Nanobody edits against a LytR/AlgR family response regulator from Arcicella

This site asks a binder to grip a largely polar surface of strands and loops. Hydroxyls, amides and backbone groups need well-placed partners to make up for the water they shed, and there is little hydrocarbon to lean on. The target is a LytR/AlgR family response regulator transcription factor from Arcicella, possibly a single domain of it. Every structure and binding outcome here comes from computation, not experiment.

Target sequence: MKNQKDSEREIVNVGVDKIEVSDIVMLQATINYTIIYMNNGKQYLSAKTIKSYETLCKKESFLRIHRSYIINSEYLTDYSFVNSYVILSNTMKASISRRCRNQFKMYYVQRKKRMATQK

Starting nanobody: QVQLQESGGGLVQPGGSLRLSCAASGSISSGYHTGWYRQPPGKQREWVATILSNGKLYYADSVKGRFAISRDNAKNTVYLQMNDLKPEDTAVYYCNAVSGSDESWGQGTQVTVSS

Backbone model:
């Protein structure tokens, strides 16, 4: 059976806007709001805390890697274990917390294996 | 920390082309991921394109097929070739460069697409 992006359609509301979860590149916490970065290049400001978006991490591709960051690994483009960061497709750097460092390395190895068998 | 300066903006008719340049004060071929953002009038800045240090390319969906990012390592310069320009591409265009401990932005160059 072929996996399709439309079988994973899920919508998040940000105020009056409806955004597709699969188009989210990453989320970034600020003091008063969460910034949601989209694959079309735009961003949305949400009054909800980043913790409220941790339910996205039920999806395999979404990872809380820092108190300030949730990333979508579908848009992950570079990873530095030594310097503890990732780069997303929009050139943004997201730090990996010390607590997440080894867990993320293991996730990244598994992701590479999965992507190699798909392609 | 590298310093960046954009150039090549200007006024162009819809359907036209422009090539933006982003000159870096030092080498950007090792350890730097580079990209372009734009800020349309009265709107938030938005991502346009990325070229990773290893040469891999990414584009925002709104510019795919019309824009091409490239890099000339000998000149420490990143380019954005913009084709089939539309009024909604009107913006100040910024380049950035990101490494492990360094993040730099240029001051921007204006692109106006108007008939």

Numbering is sequential along each chain, not by an antibody scheme. Edits are always in the binder, and each mutant is built on and compared with the reference, the best design so far.

At the start, the binder's CDR1 and CDR2 meet target T77, D78, I87, S89 and T91, and its CDR3 meets target K93. Framework Y37 hydrogen-bonds to the backbone of target N90, while framework W47 lies against target G41, S89 and N90.

1. For H33N+T50Y, the predicted change in binding is a decrease. In the reference, CDR1 H33 hydrogen-bonds to target D78 and rests against I87, while CDR2 T50 hydrogen-bonds to target T91 and the S89 backbone. The mutant has no reliable pose. Losing the histidine ring or crowding in a tyrosine could each be responsible.

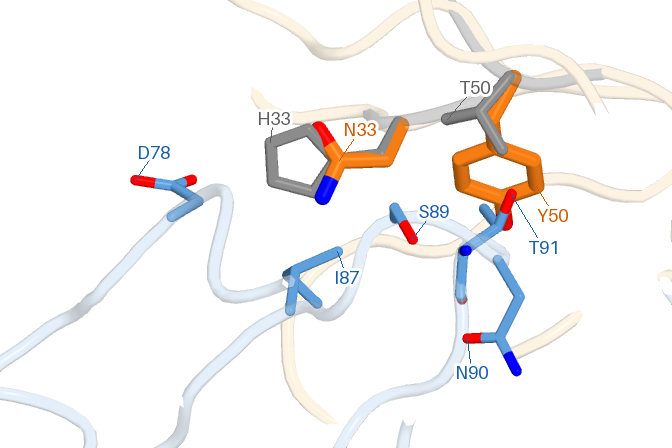
H33N+T50Y laid onto the reference pose near target D78, I87, S89, N90 and T91, with old side chains gray, new ones orange and target residues blue. In every panel, a dashed line is a polar contact in that particular model; some don't hold up in repeat predictions, and the text doesn't count them.

2. L52E is predicted to harm binding. CDR2 L52 sits against target T77, and with glutamate the placement becomes uncertain. A carboxylate may be unwelcome so near target D78.

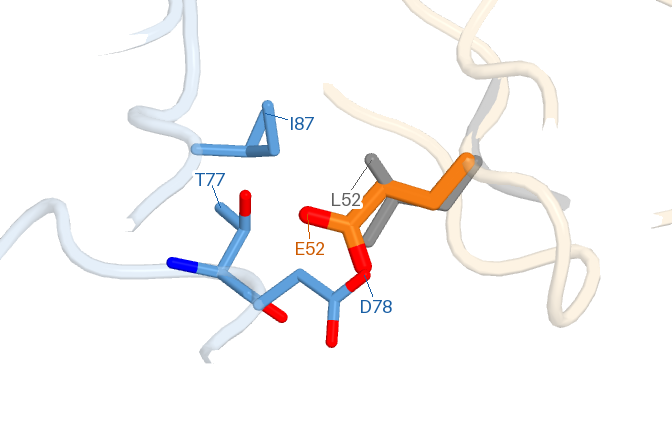
L52E laid onto the reference pose, with target T77, D78 and I87.

3. N96D+S99N impairs modelled binding. In CDR3, N96 grazes target T91 and S99 makes a backbone hydrogen bond with target K93. No dependable pose emerges, and the added charge cannot be separated from the larger side chain as a cause.

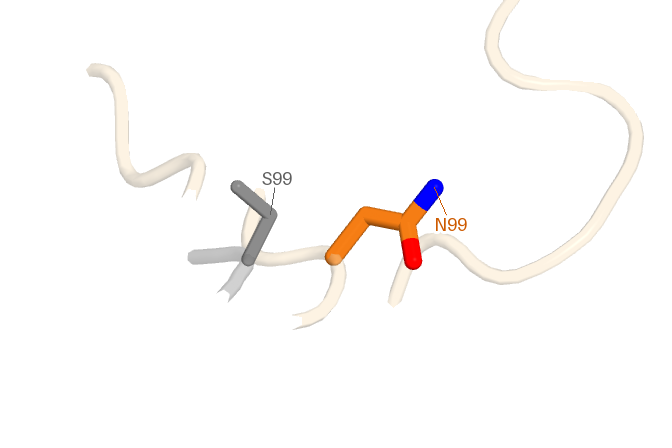
S99N, with no target residue near enough to draw.

4. With T50V+S101D, predicted association is disfavored relative to the reference, and the pose is unresolved. Valine keeps threonine's shape but lacks the hydroxyl that can bond to target S89 and T91. CDR3 S101 has no steady contact, which makes T50V the likelier suspect without isolating it.

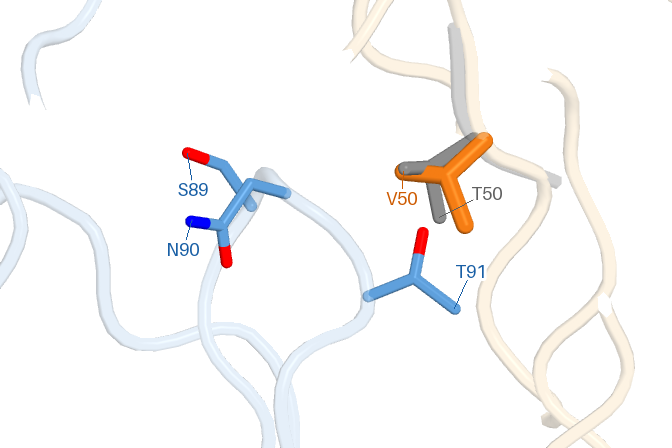
T50V laid onto the reference pose, with target S89, N90 and T91.

5. T34N brings a computed decrease in binding. CDR1 T34 only brushes target T91, yet the mutant has no trustworthy pose. The contacts do not explain this.

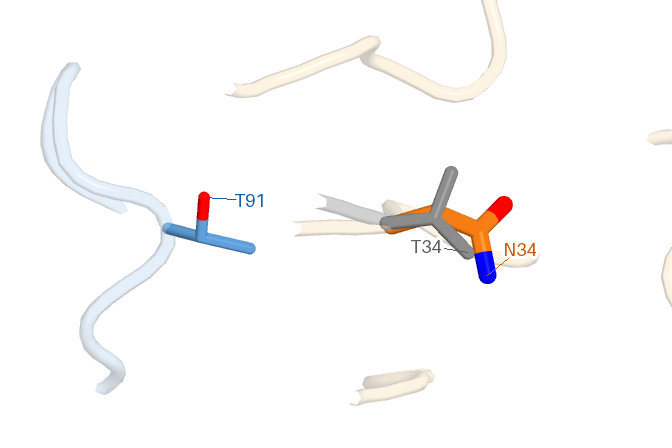
T34N beside target T91.

6. G35A is predicted to benefit binding. At this CDR1 position glycine scarcely reaches target T91, whereas alanine packs against it, plausibly filling a small gap with its methyl. The hydrogen bond to T91 passes from binder T50 to N96, framework D61 gains contact with target N40, and binder H33 loses its packing on target D78. This mutant becomes the reference.

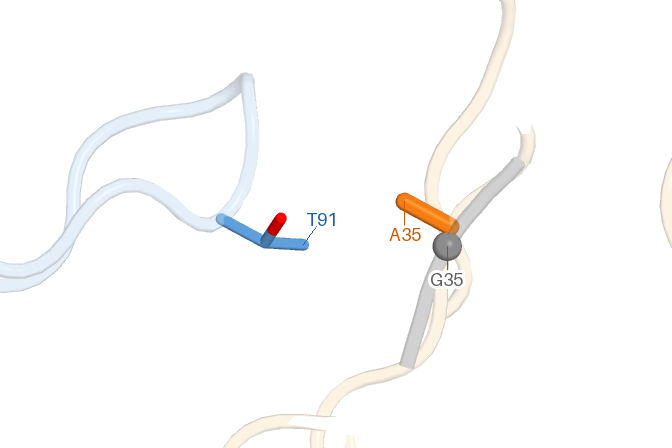
G35A beside target T91.

7. T50R+V98T greatly impairs predicted binding. Binder T50 now bonds to the target S89 backbone and leans on T91, while CDR3 V98 lightly touches target I87, T91 and K93. The mutant cannot be placed with confidence. Arginine may be too long, or the new hydroxyl at 98 may suit I87 poorly.

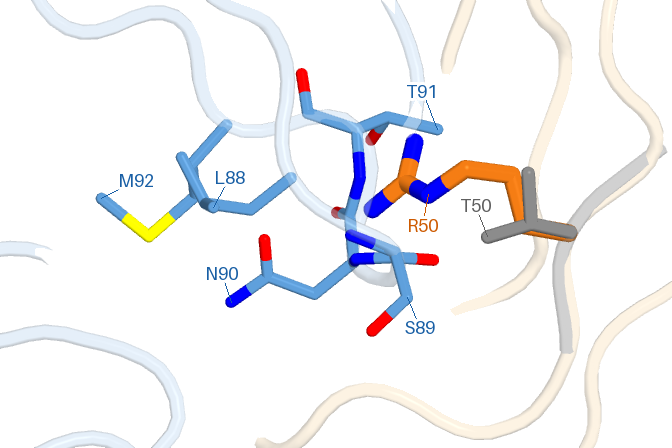
T50R laid onto the reference pose, with target L88 through M92.

8. For T50D, modelled association is strongly disfavored, with no settled pose. This edit tests position 50 alone. Aspartate normally cannot donate a hydrogen bond and lacks threonine's methyl, so it probably serves neither the target S89 backbone nor T91, while bringing a charge that is costly to bury.

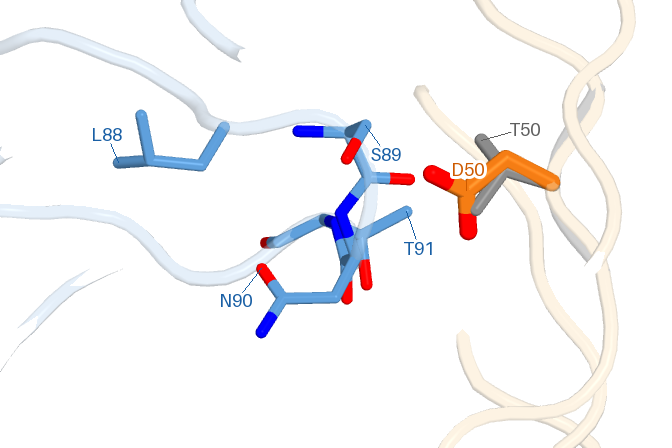
T50D laid onto the reference pose, with target L88 through T91.

9. For S99E, the predicted change is a large decrease in binding, and the pose becomes unreliable. Binder S99 bonds to target K93 through backbone, which glutamate could in principle retain. The contacts give no clear cause, though CDR3 may need a small residue here to hold its shape.

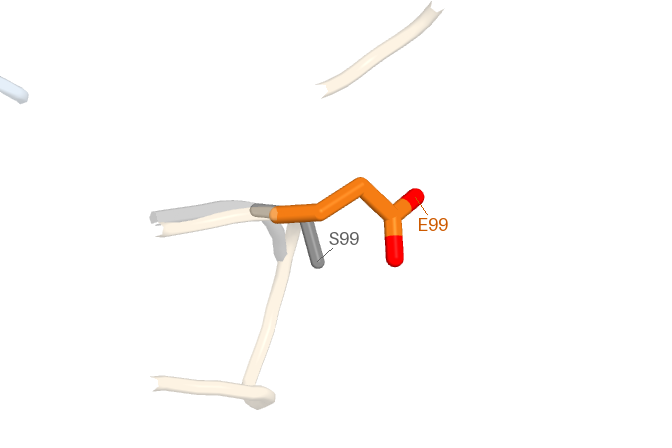
S99E, with no target residue close enough to show.

10. Y59L+V98A is predicted to be very harmful to binding. CDR2 Y59 just reaches target N39, and binder V98 skims target I87, T91 and K93. Both side chains shrink, and no convincing pose remains. Such light contacts do not reveal which edit matters.

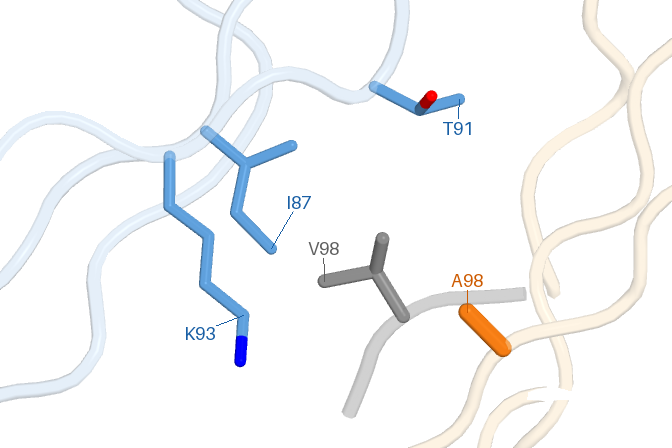
V98A with target I87, T91 and K93.

11. Y58L sharply impairs computed binding. The ring of CDR2 Y58 lies against target T77 and S89, and the leucine mutant has no secure placement. Hydrophobicity alone seems insufficient, perhaps because a broad, flat ring covers these small residues better.

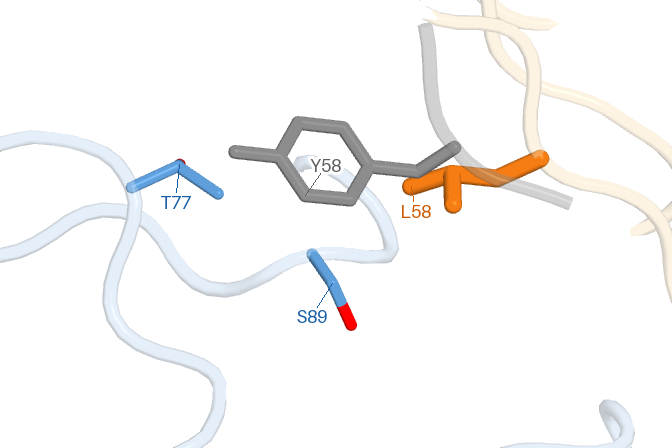
Y58L with target T77 and S89.

12. With T50E+N96G, predicted association falls far below the reference, and the pose is undetermined. The pair removes the side chains of both T50, which bonds to the target S89 backbone, and N96, which bonds to target T91. Either loss could account for the result.

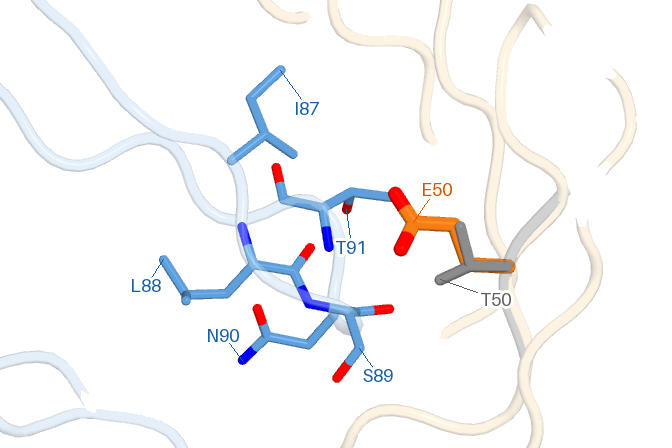
T50E laid onto the reference pose, with target I87 through T91.

13. T50V+V98I gives a large decrease in modelled binding, without a credible pose. Binder position 50 loses its hydroxyl beside target S89, and position 98 grows beside target I87, T91 and K93. Both mutants containing T50V fare worse, which points toward the hydroxyl, although each carries another edit.

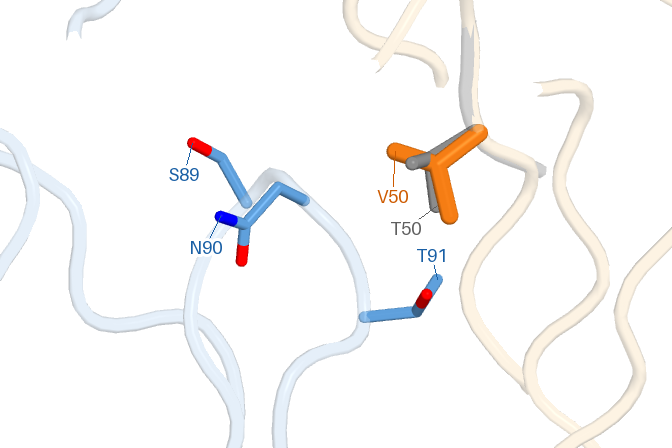
T50V laid onto the reference pose next to target S89, N90 and T91.

14. Y58T is expected to harm binding severely. Threonine offers a hydroxyl but little of the surface that tyrosine presents to target T77 and S89, and the placement is again doubtful. Together with Y58L, this suggests that the ring's reach and shape matter.

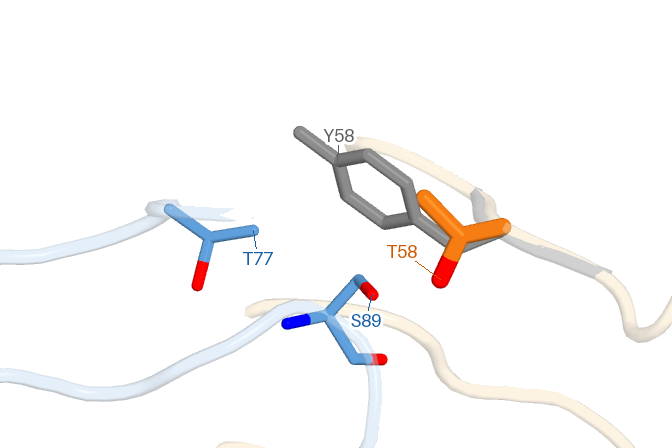
Y58T laid onto the reference pose, with target T77 and S89.

15. N96E+S99T substantially impairs predicted binding and yields no reliable pose. Glutamate replaces the amide that bonds to target T91, and threonine adds a branch where the binder backbone meets target K93. Either could disturb CDR3.

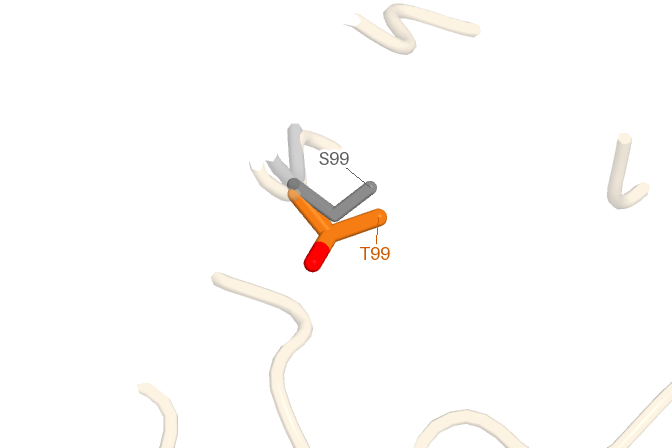
S99T laid onto the reference pose, with no target residue in drawing range.

16. For L52T+S101E, predicted association is favored over the reference. Binder T52 keeps leucine's contact with target T77, so a smaller neutral residue evidently fits. Binder E101 only brushes target K93, as serine did, and now N83 too, with no salt bridge. Binder H33 regains its packing on target D78, while the binder loses the Q44 hydrogen bond to target Q43 and the D61 contact with target N40. Neither edit can be credited alone, and both enter the reference.

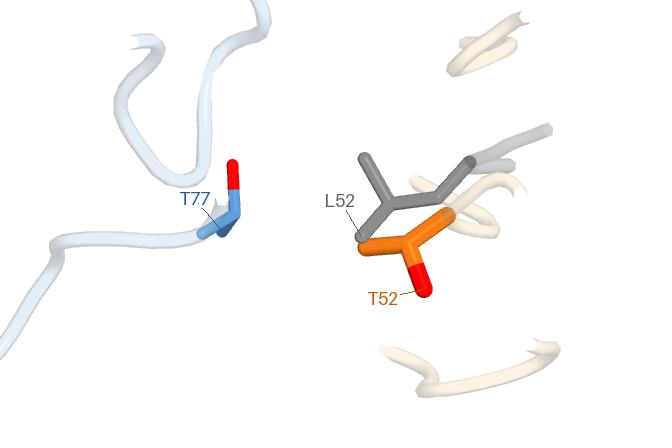
L52T beside target T77.

17. For G100T, the predicted change is a large increase in binding. CDR3 G100 makes a backbone hydrogen bond with target K93, whereas T100 makes backbone hydrogen bonds with target S80, N83 and Y85 and packs against S80. The branched residue may steady the loop in a shape that suits this polar patch. Elsewhere, binder H33 reaches target T77, and binder D61 hydrogen-bonds to target N40, including backbone to backbone. Binder W47 gives up its bond to target G41 and its contact with S89, and binder Q44 leaves target Q43. The edit is carried forward.

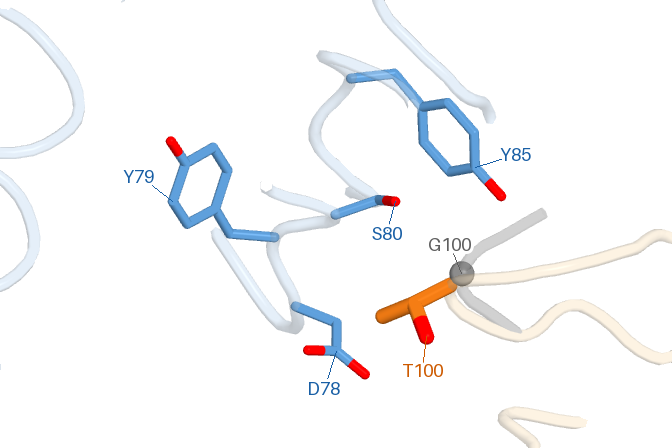
G100T, with the old binder laid onto the new pose near target D78, Y79, S80 and Y85.

18. E101Y is predicted to be very harmful to binding. Binder E101 only skirts target N83 and Y85, and tyrosine keeps just a faint touch on N83. The pose shifts, however, breaking the backbone hydrogen bonds from binder S99 and T100 to target Y85, and the bond from binder D61 to target N40. The bulky ring plausibly unsettles the neighboring loop contacts.

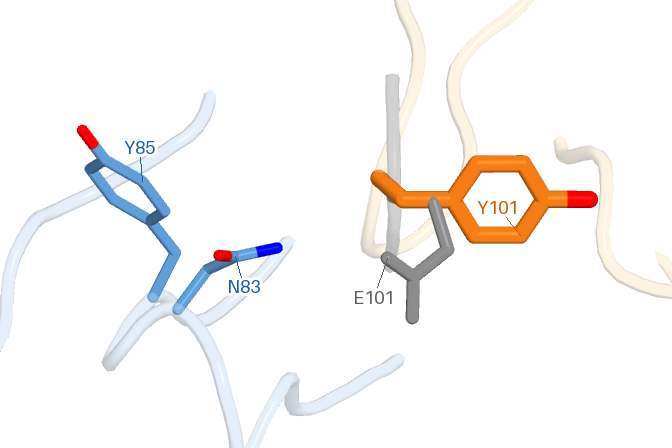
E101Y with target N83 and Y85.

The best design is mutant 17, carrying G35A+L52T+G100T+S101E. Its predicted binding is far better than the starting nanobody's, and its modelled interface is confident.

Final sequence: QVQLQESGGGLVQPGGSLRLSCAASGSISSGYHTAWYRQPPGKQREWVATITSNGKLYYADSVKGRFAISRDNAKNTVYLQMNDLKPEDTAVYYCNAVSTEDESWGQGTQVTVSS

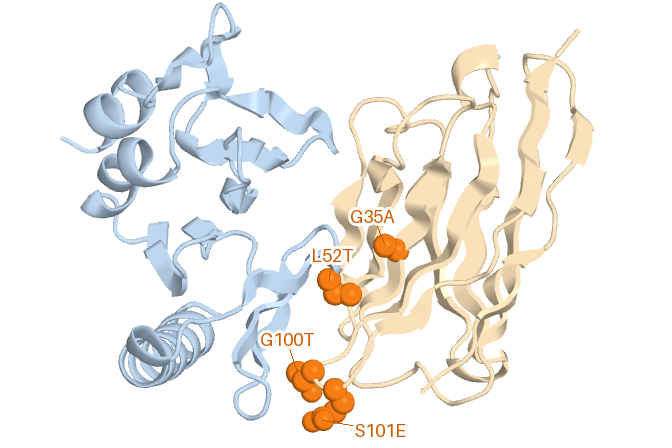
The final complex, with the target pale blue, the binder pale orange and side chains that differ from the start as orange spheres.

The predictions favor small, closely fitted side chains around target T91 and S89. Binder A35 supplies a methyl against T91, N96 an amide to bond with it, and T50 a hydroxyl for the S89 backbone. Binder V98 packs among target I87, T91 and K93, though edits at 96 and 98 are never tested alone. Around these, the models favor the Y58 ring on target S89, a neutral T52 on target T77, and H33 bonding to target D78 while covering T77 and I87.

In CDR3, the predictions favor serine at 99 and threonine at 100, which make backbone hydrogen bonds with the target patch of S80, N83 and Y85, while binder E103 forms a salt bridge with target K93. The framework contributes too, with Y37 bonding to target N90, W47 lying on target G41 and N90, and D61 bonding to target N40.

The single edits argue against an acid at binder positions 50, 52 or 99, asparagine at 34, leucine or threonine at 58, and tyrosine at 101. Light contact is no assurance that a position is free to change.